User: The target is glucose-1-phosphate thymidylyltransferase from Nitrososphaerota.

Target sequence, possibly a single domain: MKTGSKIEGPVIIGDNCLIDSETYVGPNTSIGENSKLSKCNVANSIIMSNCVIDCHLNIRDSIISFNSQINSKKSDSESKLFLLGEGTKISL

Starting antibody Fv, with VH and VL each numbered sequentially: VH: EVQLVESGGGLVQPGGSLRLSCAASGFTISDYYMHWVRQAPGKGLEWVAGIDLEDGDTYYADSVKGRFTISADTSKNTAYLQMNSLRAEDTAVYYCARGGPDGPNTFDYWGQGTLVTVSS VL: DIQMTQSPSSLSASVGDRVTITCRASQDIVPKLAWYQQKPGKAPKLLISWADELESGVPSRFSGSGSGTDFTLTISSLQPEDFATYYCQQHFSYPYTFGQGTKVEIK

Computed backbone of the complex, before any changes:
């Protein structure tokens, strides 16, 4: 099965990143190495290394610091779990 | 050949329940999102519910949240819509749709629809 | 919820005409916009996803454009089988809302 994603530059994507299904990465966005993005829209943002974003979120004008994780809770798709690294500033 | 066949529609009184089925063939539903989209007589299209069968997450329109439940039985390659507390405004043709491979919240194959009429 | 507004609500055209339908979103939906064709008594058929990506088997006379809030479906040379109602649909965030439809009729 092919999962859709799209990248509209200018974008910088580090080594070993996974831009997975339903993901849009828009202009003025950088994504640090070893990060995984799925089901989200990200633009005008800095995503640092080793981040995981795996839920329906529209992220703009944000800094997601190293080793942050943002997921859906499996028992409740309305709730989201945020494990945020120091210095994160998120605009939803 | 990809096919989706809905069943379970009919006439029901307000407050009643129905369960719609969507039998899929030509693909394995566990690899896709599955959706229900409805169309009231003479009206436009309204997305109702979706399920990501990879992780089991479900999504609902506000108009049906708490009353409808989307589910699937992958061993039968079938999706379901359990509709409770039905209202007159739920009267519509209900389509089952597959999420497209390039956009899982686009609808690349549709069934022929099953009519649900909610009337006293 | 993201409201999708189509223009026009209906139009009359002749075979061979160039037809343009617009769709406006109430917020930025990036290019996450799909177009569907529906004939009376039939289920909709997906034509375009991601604003401009034509589905397999859809004739090349169909094209889409736009990003952000303003989107266009174009039929470069209308054929007899193209008389139908067309819907846009955002696939940006749930609920995945549709436009109200545009009916294309024979002149």
């Amino acid at each position: 099965m092919k999962t859709g994603s799209k990248i509209e530059g200018p974008v910088i994507i580090g080594d070993n990143c996974l831009i997975d299904s339903e993901t849009y990465v828009g202009p003025n966005t950088s994504i640090g190495e070893n990060s995984k993005l799925s089901k989200c829209n990200v633009a005008n943002s800095i995503i640092m290394s080793n981040c995981v974003i795996d839920c329906h979120l529209n992220i703009r004008d944000s800094i997601i610091s190293f080793n942050s994780q943002i997921n859906s809770k499996k028992s409740d798709s309305e709730s989201k779990l945020f494990l945020l690294g120091e210095g994160t500033k998120i605009s939803l | 050949e990809v096919q989706l066949v809905e069943s379970g529609g009919g006439l029901v009184q307000p407050g009643g329940s129905l369960r719609l089925s969507c039998a899929a063939s030509g693909f394995t539903i566990s690899d896709y999102y599955m959706h229900w989209v409805r169309q009231a007589p003479g009206k436009g299209l309204e997305w109702v519910a979706g399920i990501d069968l990879e992780d089991g997450d479900t999504y609902y329109a506000d108009s049906v949240k708490g009353r409808f439940t989307i589910s699937a039985d992958t061993s039968k390659n079938t999706a379901y819509l359990q509709m409770n507390s039905l209202r007159a405004e739920d009267t519509a043709v209900y389509y089952c749709a597959r999420g497209g491979p390039d956009g899982p919240n686009t609808f690349d194959y549709w069934g022929q629809g099953t009519l649900v009429t909610v009337s006293s | 919820d993201i409201q999708m507004t189509q223009s026009p609500s209906s139009l009359s055209a002749s075979v061979g005409d160039r037809v343009t339908i617009t769709c406006r979103a109430s917020q930025d939906i990036v290019p996450k916009l799909a177009w569907y064709q529906q004939k009376p008594g039939k289920a909709p058929k997906l034509l375009i996803s991601w604003a401009d990506e034509l589905e397999s088997g859809v004739p090349s006379r169909f094209s889409g454009s736009g990003s952000g809030t303003d989107f266009t479906l174009t039929i470069s040379s209308l054929q007899p089988e193209d008389f139908a109602t067309y819907y846009c649909q955002q696939h940006f965030s749930y609920p995945y809302t549709f436009g109200q439809g545009t009916k294309v009729e024979i002149k």

Model: All the structures and outcomes discussed here are computed predictions, untested by experiment.

User: Does VH Y32S with VL Y94M impair binding to the target?

Model: No, predicted binding is left intact. VL M94 rests against target H56 as the tyrosine does, and neither residue at VH 32 keeps hold of the target. Elsewhere, changes include a new hydrogen bond from VL H91 to target E22 and a lost salt bridge from VH D57 to target K39. The starting design remains the reference, the best so far and the basis for the next mutant.

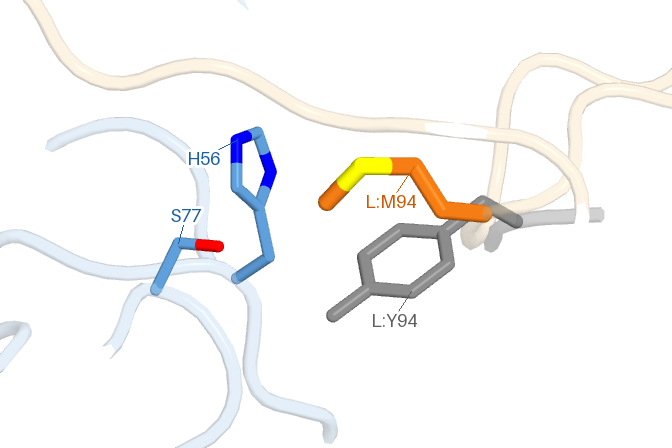
VL Y94M beside target H56 and S77, with the old side chain gray, the new one orange and target residues blue. Throughout, dashed lines are the polar contacts of just the one model drawn; the discussion ignores those that don't recur across predictions.

User: Suppose VH N105L is introduced. What happens to binding?

Model: It is predicted to improve. In CDR-H3, leucine gives up the asparagine's hydrogen bond to target E22 but still lies against that residue, so a polar side chain seems unnecessary here. VH Y33 also gains a hydrogen bond to target H56, which may contribute. This mutant becomes the reference.

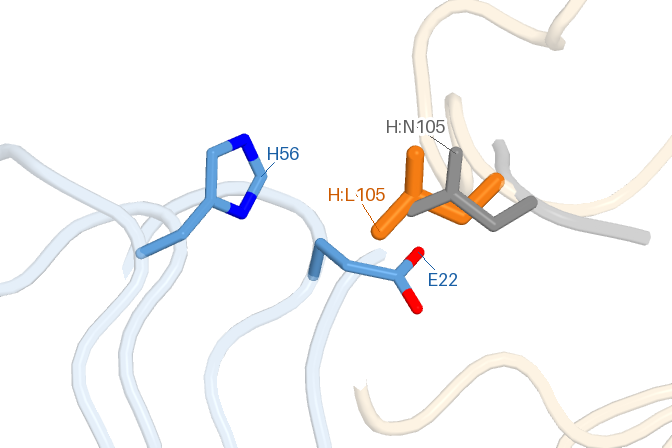
VH N105L with target E22 and H56.

User: Evaluate VL V30Y with VL K32T: better binder, worse binder, or equivalent?

Model: A worse binder, by prediction. In CDR-L1, V30 leans on target Y24, while K32 forms a salt bridge with target E22 and hydrogen bonds to its backbone and to target N41. Threonine is short and uncharged, so it probably cannot do the same, but the mutant cannot be placed reliably and either replacement could be responsible. Neither is kept.

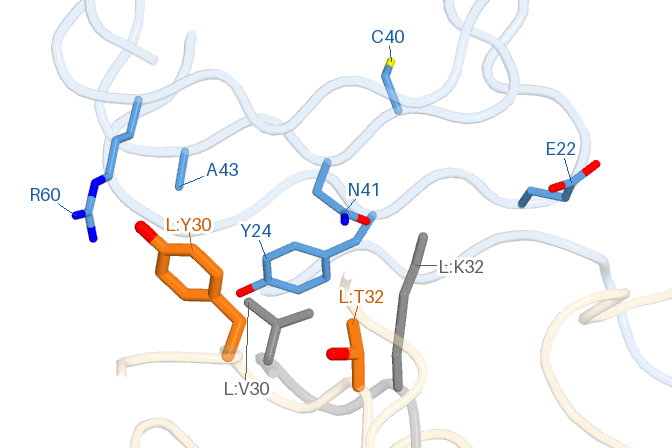
VL V30Y and K32T near target E22, Y24 and N41.

User: What's the likely effect of VH P104D?

Model: A predicted loss in binding. The proline sits against target E22, and aspartate brings a negative charge close to that glutamate. Repulsion is the probable explanation, and the reference keeps its proline.

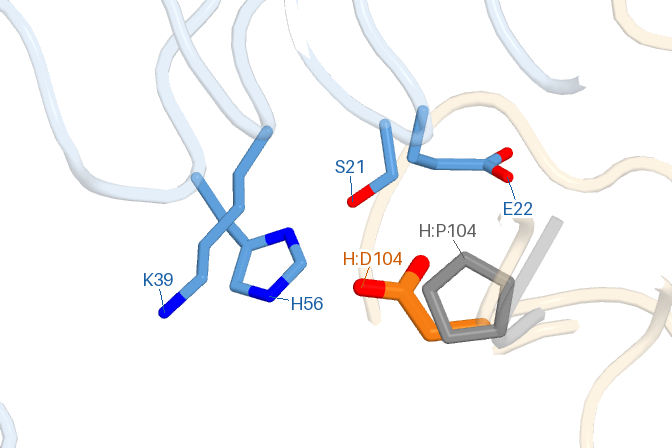
VH P104D among target S21, E22, K39 and H56.

User: How does VH D102N with VH G103S alter the way the binder recognises the target?

Model: Modelled recognition improves. VH 102 goes from simple contact with target G4 to a hydrogen bond between their backbones. VH S103 hydrogen-bonds to target E22, which the glycine only grazes. Removing an acid and adding a hydroxyl both plausibly suit a loop facing a glutamate, though their shares cannot be separated. Both enter the reference.

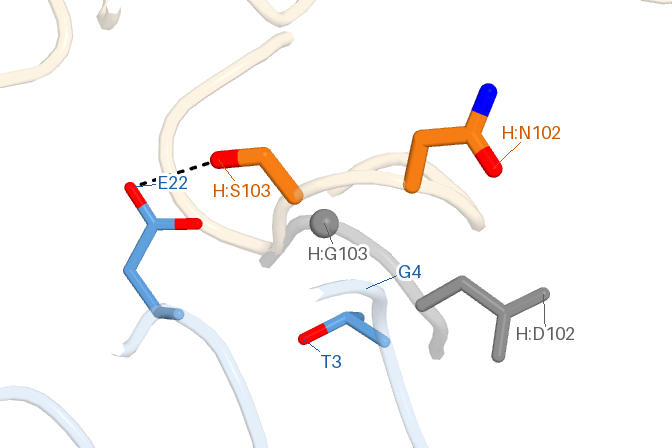
VH D102N and G103S with target T3, G4 and E22, the old binder laid onto the new pose.

User: Is the mutant with VH P101D and VL Y96L going to bind worse?

Model: No, it is expected to bind better. VH P101 only brushes target residues M1 to G4, VL Y96 only brushes target H56, and neither new residue makes a lasting contact. The benefit may be indirect: VL I2 and Q27 now engage target S77, although VH Y59 leaves it and VH K65 loses its salt bridge to target E78. Both replacements are carried forward.

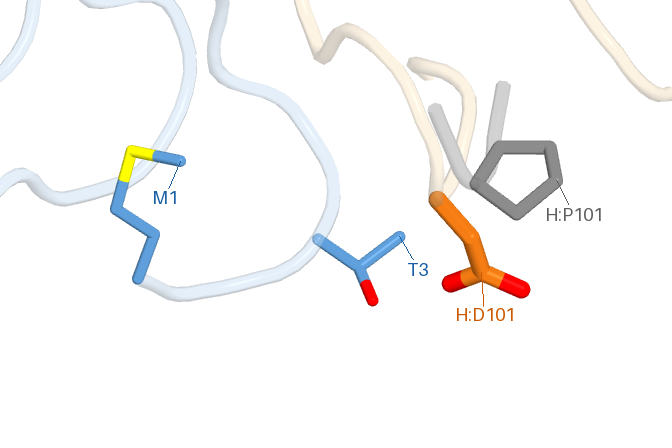
VH P101D near target M1 and T3.

User: Does VH Y33F impair binding?

Model: No, computed binding stays about the same. Removing the hydroxyl from this CDR-H1 residue ends its hydrogen bond to target H56, and VH L105 also parts from that histidine. The bond appears dispensable in this setting, but with nothing gained, the reference retains tyrosine.

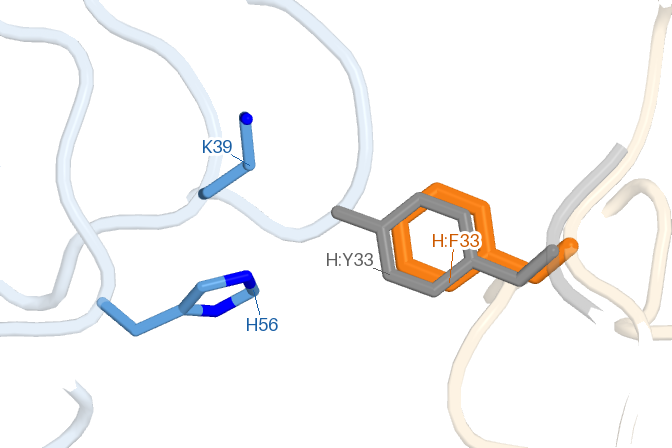
VH Y33F with target K39 and H56.

User: Suppose VH Y32G and VH P104I are introduced together. What happens?

Model: Binding is expected to improve. VH I104 stays against target E22 and adds a hydrogen bond to it from the backbone, plausibly because isoleucine has the amide hydrogen that proline lacks, without aspartate's charge. VL F92 also gains a backbone hydrogen bond to target N41. VH 32 has no stable contact before or after, though an indirect contribution remains possible. The pair joins the reference.

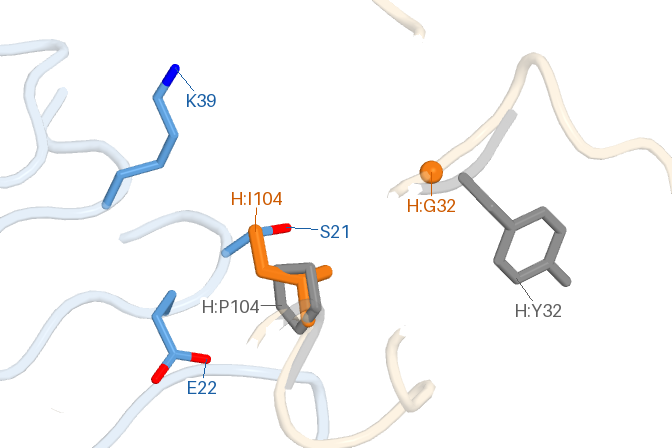
VH P104I and Y32G, shown with target S21, E22 and K39.

User: Evaluate VL F92Y: better, worse, or equivalent?

Model: Worse, in the prediction. This CDR-L3 residue keeps its contacts with target N41 and N58 but loses target S77, and VL I2 and Q27 also lose contacts with that serine. The added hydroxyl may unsettle the fit of this target loop. Phenylalanine stays.

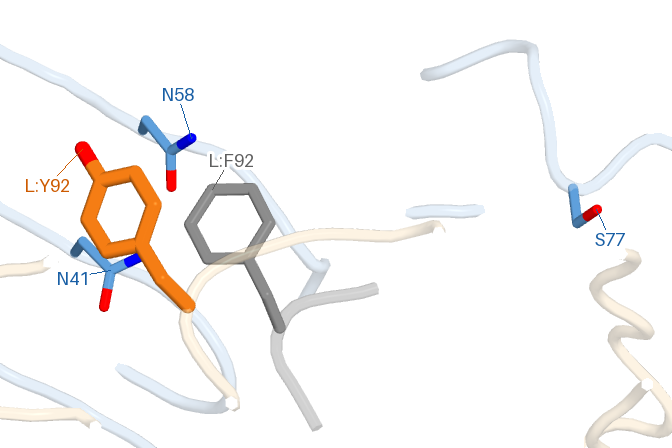
VL F92Y among target N41, N58 and S77.

User: What's the likely effect of VH L105F?

Model: A loss in modelled binding. Phenylalanine touches target E22 and H56 just as leucine does, but VH Y33 lets go of target H56 and VH D52 loses its salt bridge to target K39. The larger ring may crowd its neighbours. The reference keeps leucine.

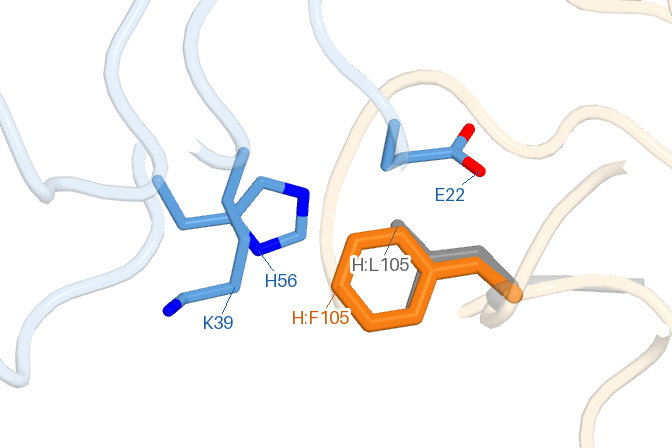
VH L105F with target E22, K39 and H56.

User: How does VH Y33E with VL S93F alter recognition?

Model: Recognition is predicted to worsen. Glutamate at VH 33 supplies neither the tyrosine's hydrogen bond nor its packing against target H56. VL F93 reaches beyond target S77 to H56, S75 and D76, yet VH L105 comes away from target H56. A broader footprint at one position does not ensure a better interface, and both replacements are dropped.

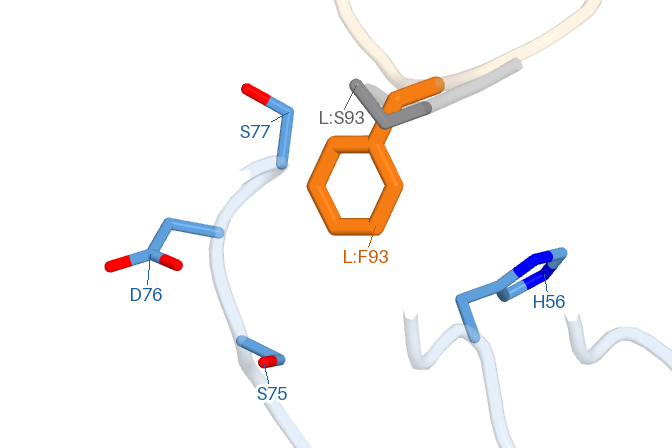
VL S93F beside target H56, S75, D76 and S77.

User: Is the mutant with VH Y33M and VL V30M going to bind worse?

Model: Yes, far worse by prediction. VL M30 keeps the valine's contact with target Y24 and extends to target N41. However, VH 33 and VH L105 both lose target H56, and VL K32 no longer packs against target E22. Loosening both patches could explain the large drop, though neither replacement can be blamed alone. The reference stands.

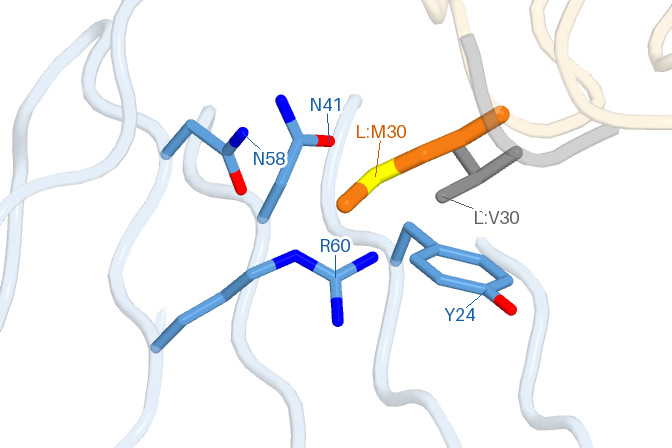
VL V30M near target Y24, N41, N58 and R60.

User: Does VL P31Q with VL Y94L impair binding?

Model: No, binding is expected to hold. VL 31 trades the proline's packing against target K6, E8 and Y24 for a hydrogen bond to E8. VL L94 still meets target H56 but loses target S75. The new bond may compensate, although the contacts do not fully explain the even result. Neither replacement is adopted.

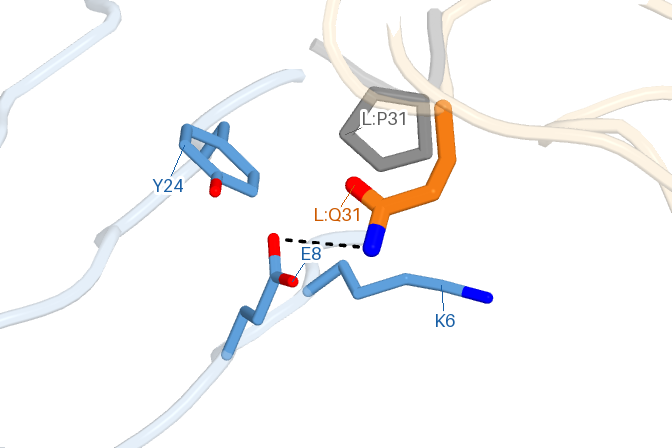
VL P31Q with target K6, E8 and Y24.

User: Suppose VH Y59R and VL K32L are introduced. What happens to binding?

Model: It is predicted to weaken sharply. In the reference, VH Y59 lies against target H56 and S75, and VL K32 ties together target E22 and N41. The mutant has no dependable binding pose, so its contacts are unknown. Leucine cannot replace the lysine's charged tip, and the earlier K32T mutant also suggests that this lysine matters, but each carries a second replacement. The pair is discarded.

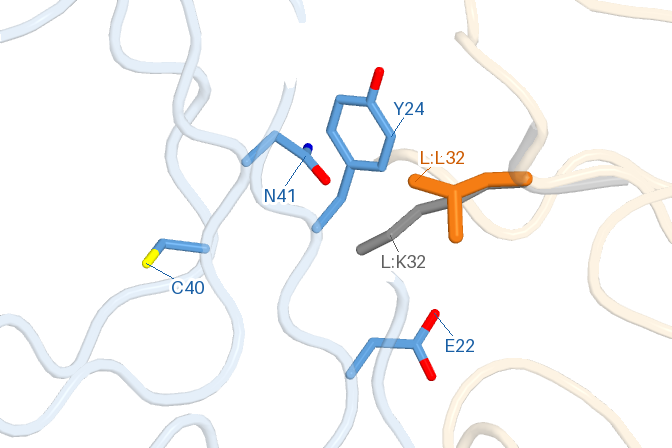
VL K32L near target E22, Y24 and N41, the mutant laid onto the reference's pose.

User: Evaluate VH Y33W with VH D101E: better, worse, or equivalent?

Model: A worse binder, as computed. VH W33 still touches target H56 but lacks the tyrosine's hydrogen bond, while VH 101 merely skims target G4 with either acid. VH D52 and D55 both lose their salt bridges to target K39. The bulky indole may disturb them, although its effect is not isolated. The reference is unchanged.

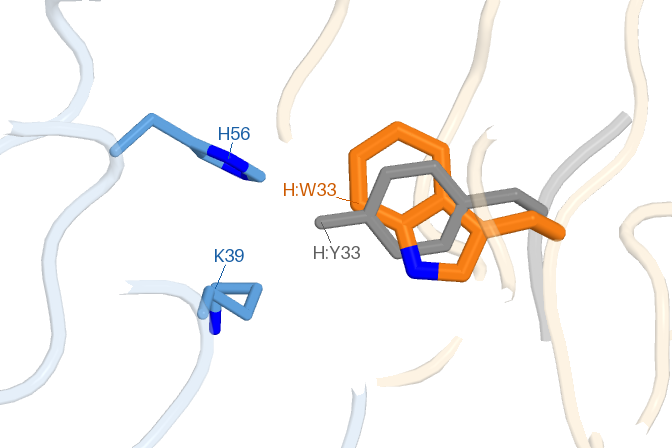
VH Y33W beside target K39 and H56.

User: What's the likely effect of VL W50T?

Model: A large predicted loss. This CDR-L2 tryptophan spreads across target S5, K6, E22 and Y24, whereas threonine reaches only K6. The binder shifts, and VH S103 loses its hydrogen bond to target E22. The broad ring probably seats the antibody on this surface, and new VH contacts with target S72 and S77 do not make up for it. Tryptophan stays.

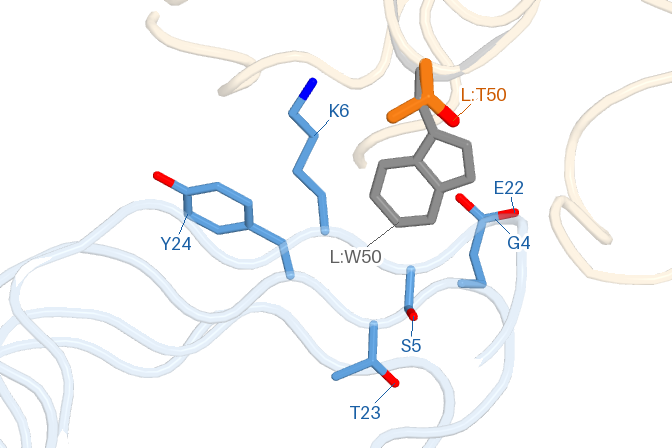
VL W50T with target S5, K6, E22 and Y24.

User: How does VL Y94M on its own alter recognition?

Model: Predicted recognition improves. Methionine keeps the tyrosine's packing against target H56 and S75 and its backbone hydrogen bond to S75, so the contacts do not explain the gain. The same replacement makes no clear difference alongside VH Y32S in the starting design, suggesting that its value depends on the rest of the binder. It enters the reference.

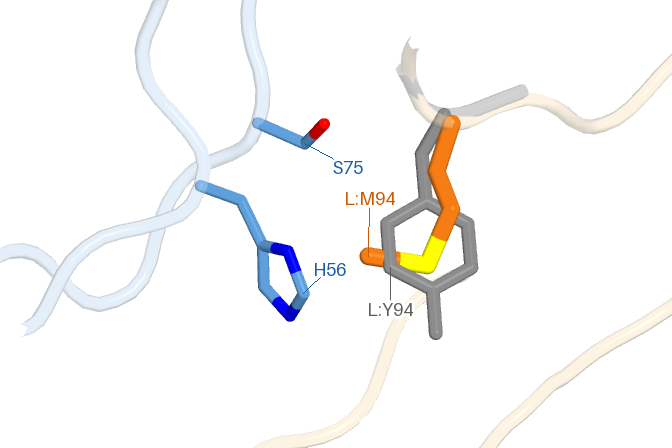
VL Y94M beside target H56 and S75.

User: Is the mutant with VH D101L and VH N102H going to bind worse?

Model: No, about equally, by prediction. Both positions only skirt target T3 and G4 before and after, which may be why they accept such different side chains. VL W50 gains a backbone hydrogen bond to target K6 without evident benefit. The reference stays as it is.

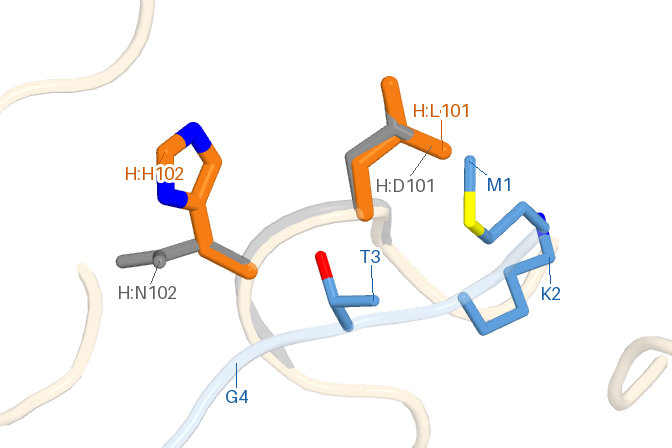
VH D101L and N102H near target M1, K2, T3 and G4.

User: Which design is best overall?

Model: The current reference, with VH Y32G, P101D, D102N, G103S, P104I and N105L, plus VL Y94M and Y96L. It is predicted to bind far better than the starting design, and its interface is modelled with confidence.

Final sequence: VH: EVQLVESGGGLVQPGGSLRLSCAASGFTISDGYMHWVRQAPGKGLEWVAGIDLEDGDTYYADSVKGRFTISADTSKNTAYLQMNSLRAEDTAVYYCARGGDNSILTFDYWGQGTLVTVSS VL: DIQMTQSPSSLSASVGDRVTITCRASQDIVPKLAWYQQKPGKAPKLLISWADELESGVPSRFSGSGSGTDFTLTISSLQPEDFATYYCQQHFSMPLTFGQGTKVEIK

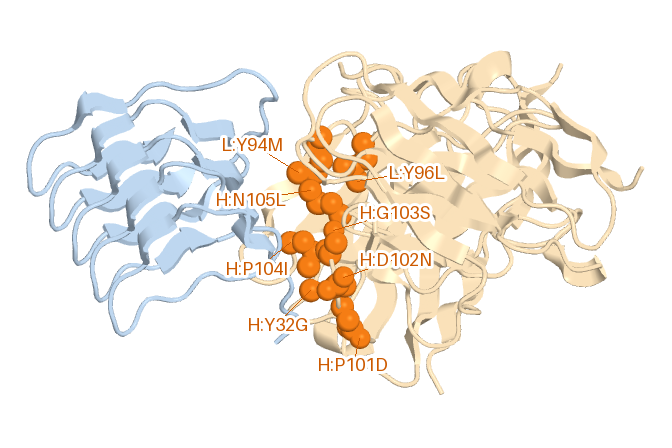
The final complex, with the target pale blue, the binder pale orange and side chains that differ from the start as orange spheres.

User: What does this target want from a binder?

Model: The predictions favor surrounding target E22 with a positive charge at VL K32, hydrogen bonds from VH S103, VL H91 and the backbone of VH I104, and aliphatic side chains at VH 104 and 105. They also favor a broad aromatic ring at VL 50, which meets target Y24 alongside the compact VL V30 and P31.

Around target H56, they favor tyrosine or phenylalanine at VH 33 and, in the final setting, methionine at VL 94. Phenylalanine at VL 92 covers target N41, N58 and S77. Acids pair with the target's lysines, though no mutant tests them directly: VH D52 and D55 with K39, VH D57 with K73, and VL D52 and E53 with K6.

The predictions argue against an acid at VH 104, phenylalanine at VH 105, an added hydroxyl at VL 92 and a small residue at VL 50. On the weaker evidence of paired replacements, they also discourage removing the lysine at VL 32 or putting glutamate, methionine or tryptophan at VH 33.